# Minibinder design against a Bacillota LysR-family transcriptional regulator

Target sequence: MNLDYLKSFYVTVKCNSISKAAKQLHLTQPGLSMQIQNLEDEVGAKLLIRSNKGVELTEEGKIVFEHATTMLSIQKNIKRSIKDLEKSKKTLSIVACKSLGEYVLPCSLYTFKEIYTDVGVK

Starting binder: SRAERALRRLRDRQAVEITLPNASDADIREAARTMRAILRVEVRRAGFPDAEVLILPHPDGSATVVVQ

Co-folded model of the target and the binder:
């Protein structure tokens, strides 16, 4: 299932407007309509009906929307968890006056990397 | 702190940054102590036995080891 098309459907329902959803998603209205059509073709059912009040969910649309909430939440959590790994990378900085650093840093870094083999040095 | 003042006073300095993936704050503090121990040996070998090696922990869990 294409998560981009699922998101386009989800946002359209939340906005109750194809125009507002297209603006929010940075798509043209025909582009958004095509993404929703592609989702409908993939699931094999109509999910939205346009009305004078905006958009309405079909019974199949209600099922997809209910599960879309969960699927899109999981996607967001995966991205957040990957970013949290980046934030958990902590650093140890070594600062020395230049006259000492030239003599001590190369050997000290070598010895440190023998103990801490899975580290980056910059 | 003494380490903060030492860091601010260094004008002509050399810096190296080491990234420790998946390290806890305690892991960083232990790594800092290990680096300090290594540096104390190396400053003595290089002829600077009075050089100070100080640890400055930061609020984000990182640390700086200052050699002066």
């Amino acid at each position: 299932m294409n998560l981009d098309y699922l998101k386009s459907f989800y946002v359209t329902v939340k906005c109750n407007s194809i125009s507002k959803a297209a603006k929010q998603l940075h798509l043209t209205q025909p582009g958004l309509s095509m993404q929703i059509q592609n989702l409908e073709d993939e699931v094999g059912a109509k999910l939205l009906i346009r009305s004078n009040k905006g958009v309405e969910l079909t019974e199949e649309g209600k099922i997809v929307f209910e599960h879309a909430t969960t699927m899109l939440s999981i996607q967001k959590n995966i991205k957040r968890s990957i970013k949290d790994l980046e934030k958990s990378k902590k650093t140890l900085s070594i600062v020395a006056c230049k006259s000492l650093g030239e003599y001590v840093l190369p050997c000290s870094l070598y010895t440190f990397k023998e103990i801490y083999t899975d580290v980056g040095v910059k | 702190s003494r380490a903060e003042r030492a860091l601010r006073r260094l004008r002509d300095r050399q810096a190296v940054e080491i990234t420790l993936p998946n390290a806890s704050d305690a892991d960083i503090r232990e790594a800092a102590r290990t680096m300090r121990a290594i540096l104390r040996v190396e400053v003595r070998r290089a002829g600077f036995p009075d050089a100070e090696v100080l640890i400055l922990p930061h609020p984000d869990g990182s640390a700086t080891v200052v050699v002066q």

All structures and binding outcomes here are computed predictions, with no affinity measurements behind them.

## 1. Binder positions 34 and 48

With p.Thr34Val and p.Phe48Tyr, the modelled interface is essentially unchanged, and the starting design remains the parent. In the binder's second helix, Val34 keeps threonine's contact with target Tyr116 and adds Phe112. In the following loop, Tyr48 still meets target Leu100 but loses Tyr103. Removing one hydroxyl and adding another may have offsetting effects, or neither may matter much.

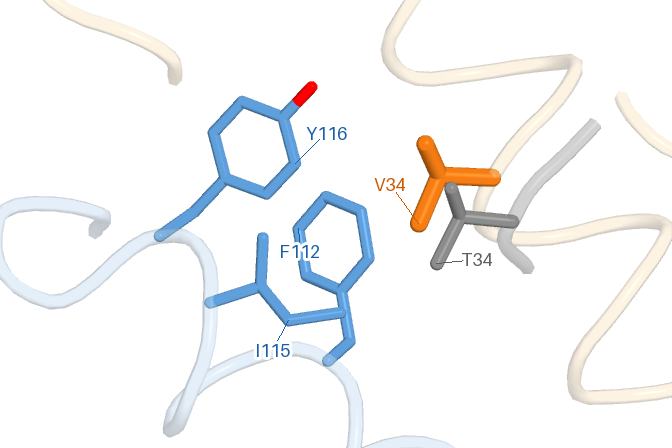
Position 34 in p.Thr34Val, with the old side chain gray, the new one orange, and target Phe112, Ile115 and Tyr116 blue. Only one of the repeated predictions is pictured each time, with dashes for its possible hydrogen bonds; the text goes by what most predictions agree on, which may be fewer bonds.

## 2. Binder positions 15 and 38

The replacements p.Ala15Leu and p.Ile38Trp are expected to reduce affinity sharply and are discarded. Position 15, in the first strand, only grazes the target before and after. Ile38, in the second helix, rests against target Ser108, Thr111 and Phe112, whereas tryptophan retains only Thr111. Binder Ala31 and Thr34 also lose target Tyr116. The large indole may hold the two helices apart, although Leu15 could share the blame.

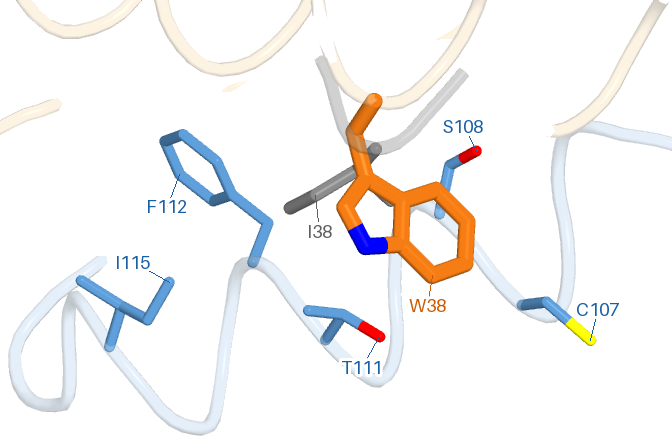
The p.Ile38Trp replacement beside target Ser108, Thr111 and Phe112.

## 3. Binder positions 60 and 62

The modelled interface improves with p.Asp60Glu and p.Ser62Asn, giving a new parent. Ser62, in the third strand, hardly reaches target Thr91, but the longer asparagine lies against it and hydrogen-bonds to its backbone. Loop residue 60 stays at the fringe of target Lys90. Elsewhere, binder Ala23 gains a backbone hydrogen bond with target Ser88, and binder Leu20 trades target Tyr116 for Val119. This end of the interface may be better secured, but neither replacement can be credited alone.

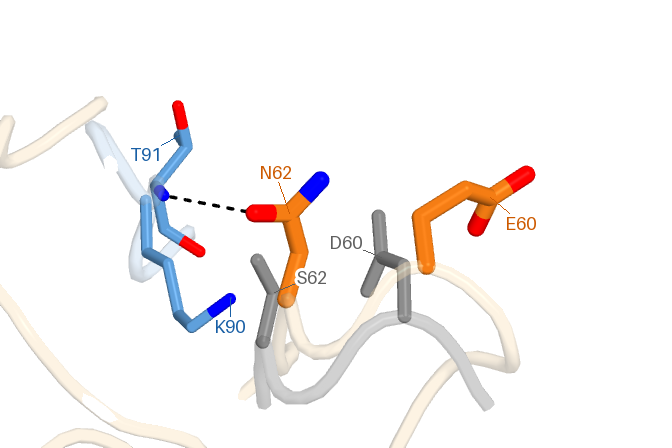
The p.Ser62Asn and p.Asp60Glu replacements near target Lys90 and Thr91.

## 4. Binder positions 20 and 68

Introducing p.Leu20Trp and p.Gln68Tyr makes the modelled interface deteriorate, so the parent stays. In the first strand, Trp20 keeps the backbone bond to target Lys90 and the contact with Val119, adding Leu92, Phe112 and Tyr116. However, binder Ile18 loses target Leu92, and binder Leu7 and Leu10 lose Val95. The terminal Tyr68 gives up glutamine's faint contact with target Leu100. Tryptophan's gains may come at its neighbors' expense.

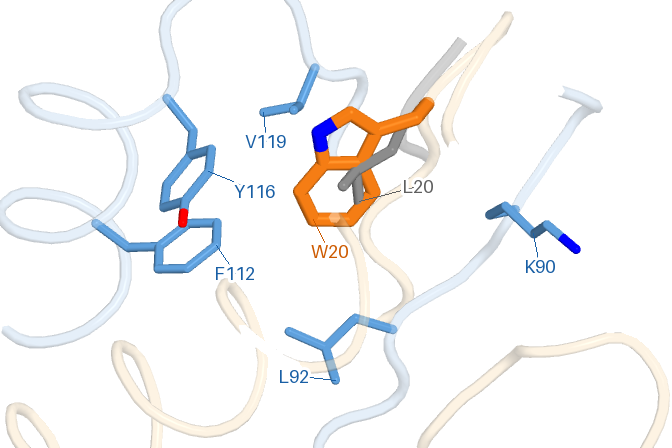
The p.Leu20Trp replacement among target Leu92, Phe112, Tyr116 and Val119.

## 5. Binder positions 30 and 62

Predicted affinity holds steady under p.Glu30Ile and p.Asn62Ser, which are not adopted. Helix position 30 only skims target Tyr116 with either side chain. Ser62 touches target Thr91 but lacks asparagine's hydrogen bond. Unless Ile30 compensates, that bond is probably not enough to explain the gain in step 3.

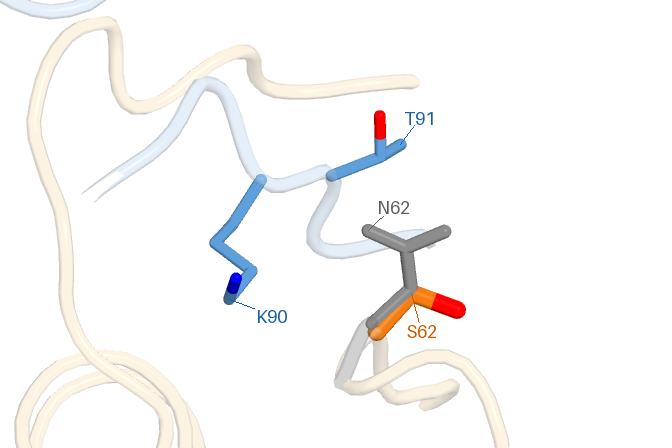
The p.Asn62Ser replacement next to target Lys90 and Thr91.

## 6. Binder positions 20 and 30

Together, p.Leu20Asn and p.Glu30Lys are expected to reduce affinity, and both are dropped. Asn20 preserves leucine's links to target Lys90 and Val119, and Lys30 remains peripheral. Nearby, binder Asn22 loses target Lys87, Ala23 loses its bond to Ser88, and Ile28 loses Leu92. A polar amide may suit this hydrophobic corner poorly, though the charge reversal at 30 could also contribute.

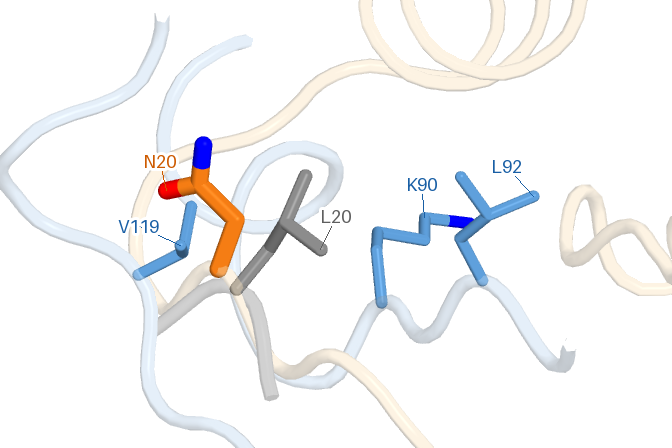
The p.Leu20Asn replacement with target Lys90, Leu92 and Val119.

## 7. Binder positions 20 and 67

The modelled interface deteriorates when p.Leu20Trp is paired with p.Val67Glu, and the parent is retained. Trp20 reaches the same hydrophobic cluster as before. In the third strand, Val67 has a backbone bond with target Val95 and touches Ala96, and glutamate loses both. Charge probably fits badly at this strand pairing, but tryptophan has now appeared in two setbacks and may also be responsible.

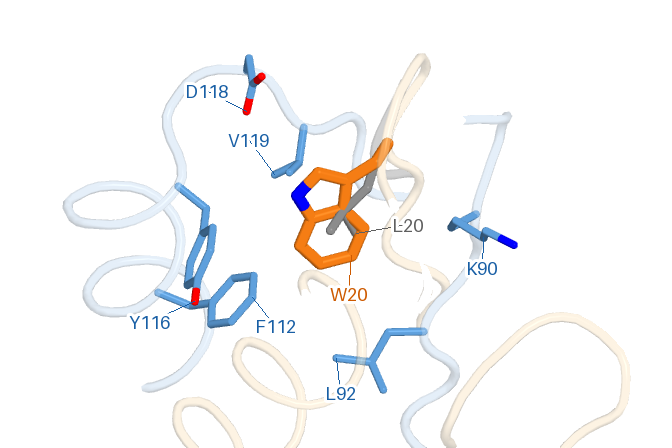
The p.Leu20Trp replacement surrounded by target Lys90, Leu92, Phe112, Tyr116 and Val119.

## 8. Binder positions 14 and 51

The pair p.Gln14Met and p.Ala51Asp leaves the modelled interface about level and is not kept. In the first strand, Met14 retains the backbone bond to target Ala96 and the contact with Leu105, while spreading over Lys98, Gly101 and Glu102. Loop residue Asp51 loses alanine's slight contact with target Leu100, and binder Leu10 and Thr64 lose target Val95. These losses may cancel methionine's broader reach.

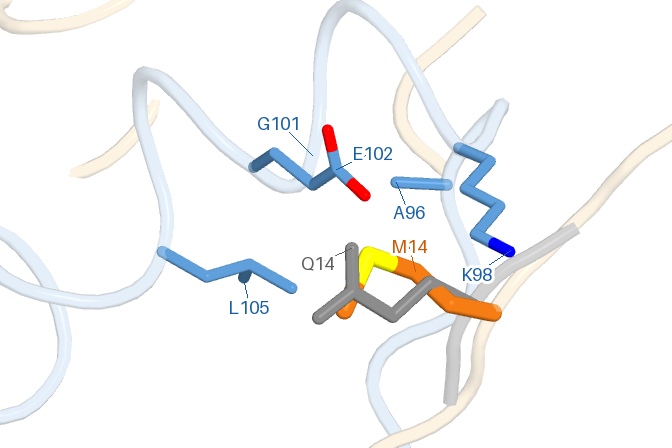
The p.Gln14Met replacement near target Ala96, Lys98, Gly101, Glu102 and Leu105.

## 9. Binder positions 23 and 35

A large reduction in affinity is expected from p.Ala23Gly and p.Met35Gln, so neither goes forward. Gly23 loses alanine's backbone bond with target Ser88 and most of its contact with Lys90. In the second helix, Gln35 still meets target Ile94 and Phe112, as methionine does, and adds a hydrogen bond to Ser108. That bond may not repay the cost of placing an amide among hydrophobic side chains, and glycine may also loosen its loop.

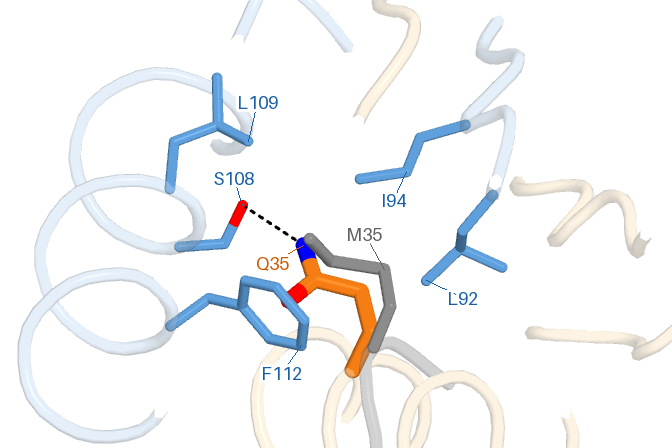
The p.Met35Gln replacement beside target Ile94, Ser108 and Phe112.

## 10. Binder positions 48 and 65

With p.Phe48Tyr and p.Val65Pro, the modelled interface deteriorates and the parent stands. Tyr48 again loses target Tyr103. Val65, in the third strand, forms backbone bonds with target Ser93 and Val95, while proline makes no lasting contact. Proline lacks a backbone NH and fits poorly within a sheet. Since Tyr48 is tolerated in step 1, Pro65 is the likelier cause.

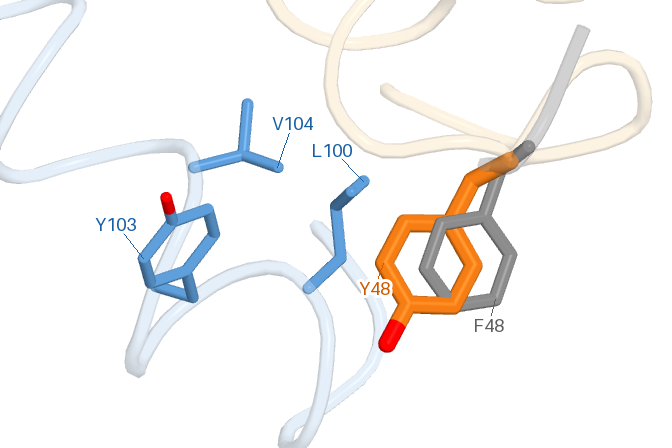
The p.Phe48Tyr replacement with target Leu100, Tyr103 and Val104.

## 11. Binder positions 19 and 63

The strand replacements p.Thr19Gln and p.Ala63Thr are expected to reduce affinity and are set aside. Gln19 keeps the backbone bond to target Gly120 but loses threonine's contact with Lys89. Thr63 keeps its bonds to target Thr91 and Ser93 and newly touches Leu92, which binder Ile18 and Ile28 both lose. The larger residue at 63 may crowd that site, and glutamine favors strands less than threonine does.

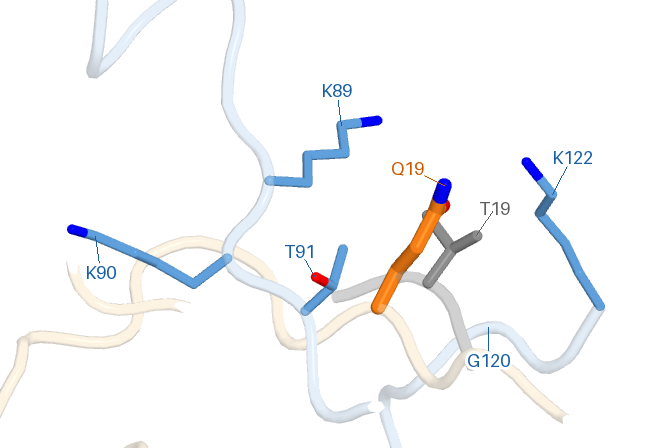
The p.Thr19Gln replacement near target Lys89 and Gly120.

## 12. Binder positions 13 and 39

The modelled interface deteriorates severely with p.Arg13Lys and p.Leu39Lys, and both are rejected. Strand position 13 keeps its charge and its contact with target Val95. In the second helix, Leu39 rests against target Ser108, whereas lysine hydrogen-bonds to it and to the backbone of Val104, a residue it also touches. Burying a charge between the helices plausibly costs more than these bonds return, although Lys39 is not tested alone.

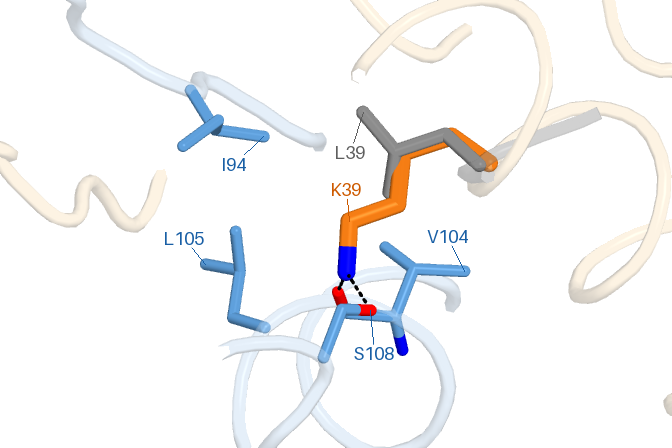
The p.Leu39Lys replacement beside target Val104, Leu105 and Ser108.

## 13. Binder positions 12 and 16

No real change in predicted affinity follows p.Asp12Glu and p.Val16Ile, so the parent is unchanged. Loop residue Glu12 keeps the backbone bond to target Lys98 but no longer nestles against it. In the first strand, Ile16 keeps the bond to target Ile94 and the contact with Leu109, and adds Leu105. Both replacements are conservative, which fits the neutral outcome.

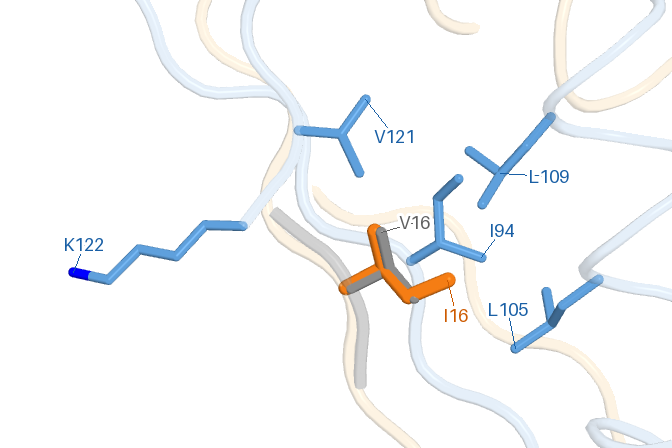
The p.Val16Ile replacement with target Ile94, Leu105 and Leu109.

## 14. Binder positions 16 and 62

The combination of p.Val16Arg and p.Asn62Asp is expected to enhance affinity and becomes the parent. Arg16 preserves valine's links to target Ile94 and Leu109, and also lies along Lys122 and hydrogen-bonds to its backbone. Its long side chain can offer both a nonpolar stem and a polar tip. Asp62 keeps asparagine's interactions with target Thr91, and its charge may suit the nearby lysines. The two contributions cannot be separated.

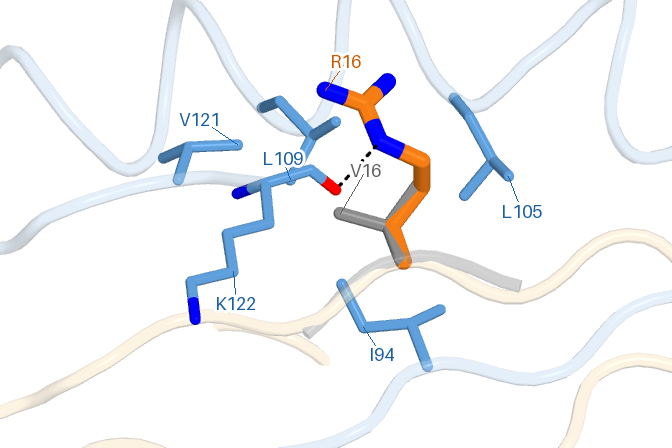
The p.Val16Arg replacement near target Ile94, Leu109 and Lys122.

## 15. Binder positions 28 and 43

Two replacements in the second helix, p.Ile28Met and p.Val43Ala, improve the modelled interface and are carried forward. Met28 touches target Lys90 and Leu92, just as isoleucine does. Ala43 settles against target Val104, which the larger valine only brushes. Binder Glu42 shifts from target Val104 to Cys107, Phe48 gains Ser99, and Ala23 gains a hydrogen bond to Lys90, while Gln14 loses its bond to Glu102. Removing two beta-branched residues may favor the helix and let it seat better.

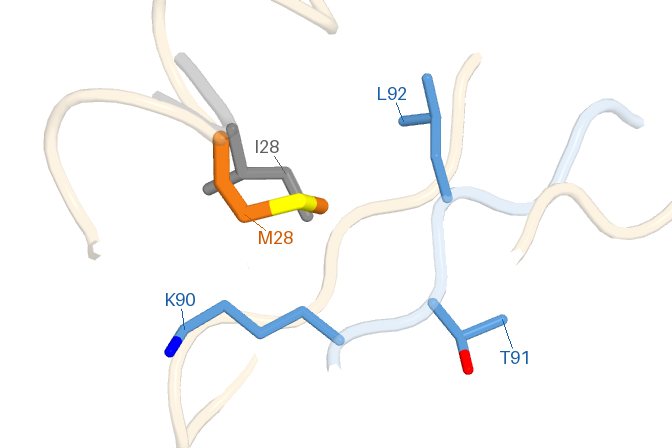
The p.Ile28Met replacement beside target Lys90, Thr91 and Leu92.

## 16. Binder positions 20 and 41

The modelled interface neither improves nor deteriorates appreciably with p.Leu20Phe and p.Val41Arg, which are left out. Phe20 keeps the backbone bond to target Lys90 and adds Leu92, Phe112, Tyr116 and Val119, but binder Pro21 loses target Asp118 and Ala31 loses Phe112. Helix position 41 goes from no stable contact to grazing target Thr111. Phenylalanine seems to be accommodated, though its extra contacts bring no evident benefit.

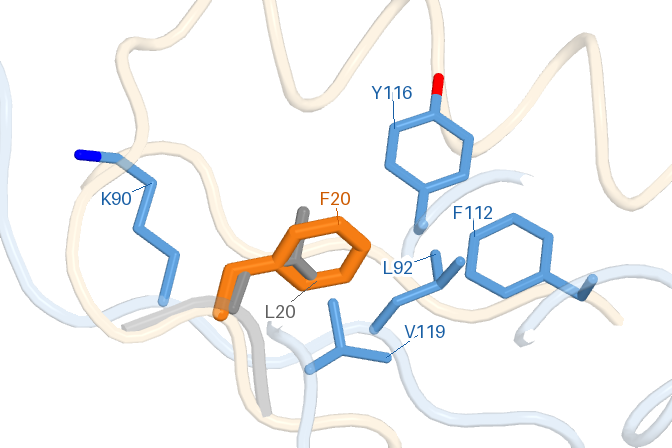
The p.Leu20Phe replacement among target Leu92, Phe112, Tyr116 and Val119.

## 17. Binder positions 31 and 60

Affinity is expected to fall with p.Ala31Leu and p.Glu60Asp, so the parent is kept. In the second helix, Leu31 meets the same target residues as alanine, Phe112 and Tyr116. Asp60, like glutamate, is marginal to target Lys90. Binder Thr34 gains a hydrogen bond to target Tyr116, while Pro21 loses Asp118. The contacts do not clearly explain the decline: leucine may crowd the aromatic rings, or reverting position 60 may undo part of step 3.

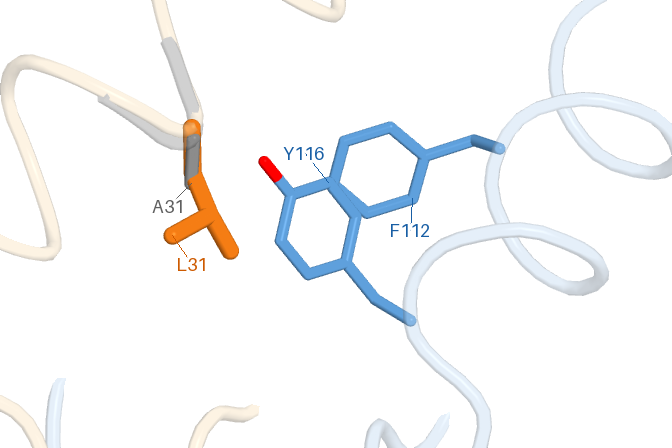
The p.Ala31Leu replacement against target Phe112 and Tyr116.

## Final design and target preferences

The best design is the parent from step 15, which differs from the start by p.Val16Arg, p.Ile28Met, p.Val43Ala, p.Asp60Glu and p.Ser62Asp. Its modelled interface is much improved over the start and is predicted with confidence.

Final binder: SRAERALRRLRDRQAREITLPNASDADMREAARTMRAILRVEARRAGFPDAEVLILPHPEGDATVVVQ

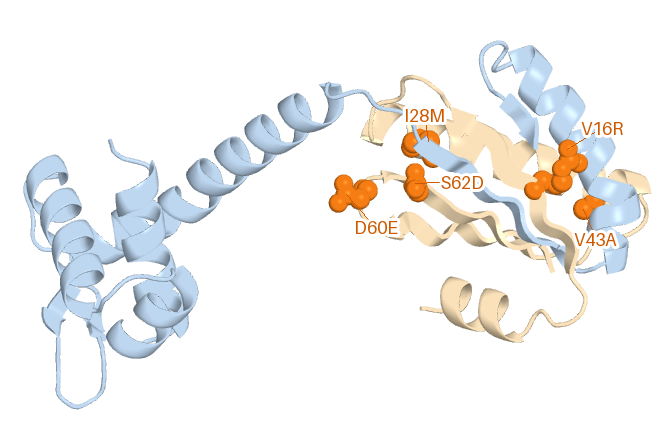
The final complex, with the target pale blue, the binder pale orange, and side chains that differ from the start as orange spheres.

The predictions favor a binder that pairs backbone to backbone with the target's Lys90 to Cys97 strand, using binder positions 14, 16, 18 and 20 on one side and 63, 65 and 67 on the other. Binder positions 17 and 19 also pair with target Lys122 and Gly120. Valine suits 65 and 67, while designs with Pro65 or Glu67 lose backbone bonds and fare worse.

Around target Leu92, Ile94, Phe112 and the helix bearing Ser108, the models favor medium-sized hydrophobic side chains at binder positions 18, 20, 28, 35, 38 and 39, with alanine at 23, 31 and 43. Polar residues fit at the margins, where binder Arg16 reaches target Lys122, Asp25 forms a salt bridge with Lys90, and Glu60 and Asp62 lie near Lys90 and Thr91.

Because replacements come in pairs, individual blame remains an inference. Even so, the predictions argue against tryptophan at 20 or 38, glycine at 23, and polar or charged residues at 20, 35 or 39, even when these add contacts or hydrogen bonds.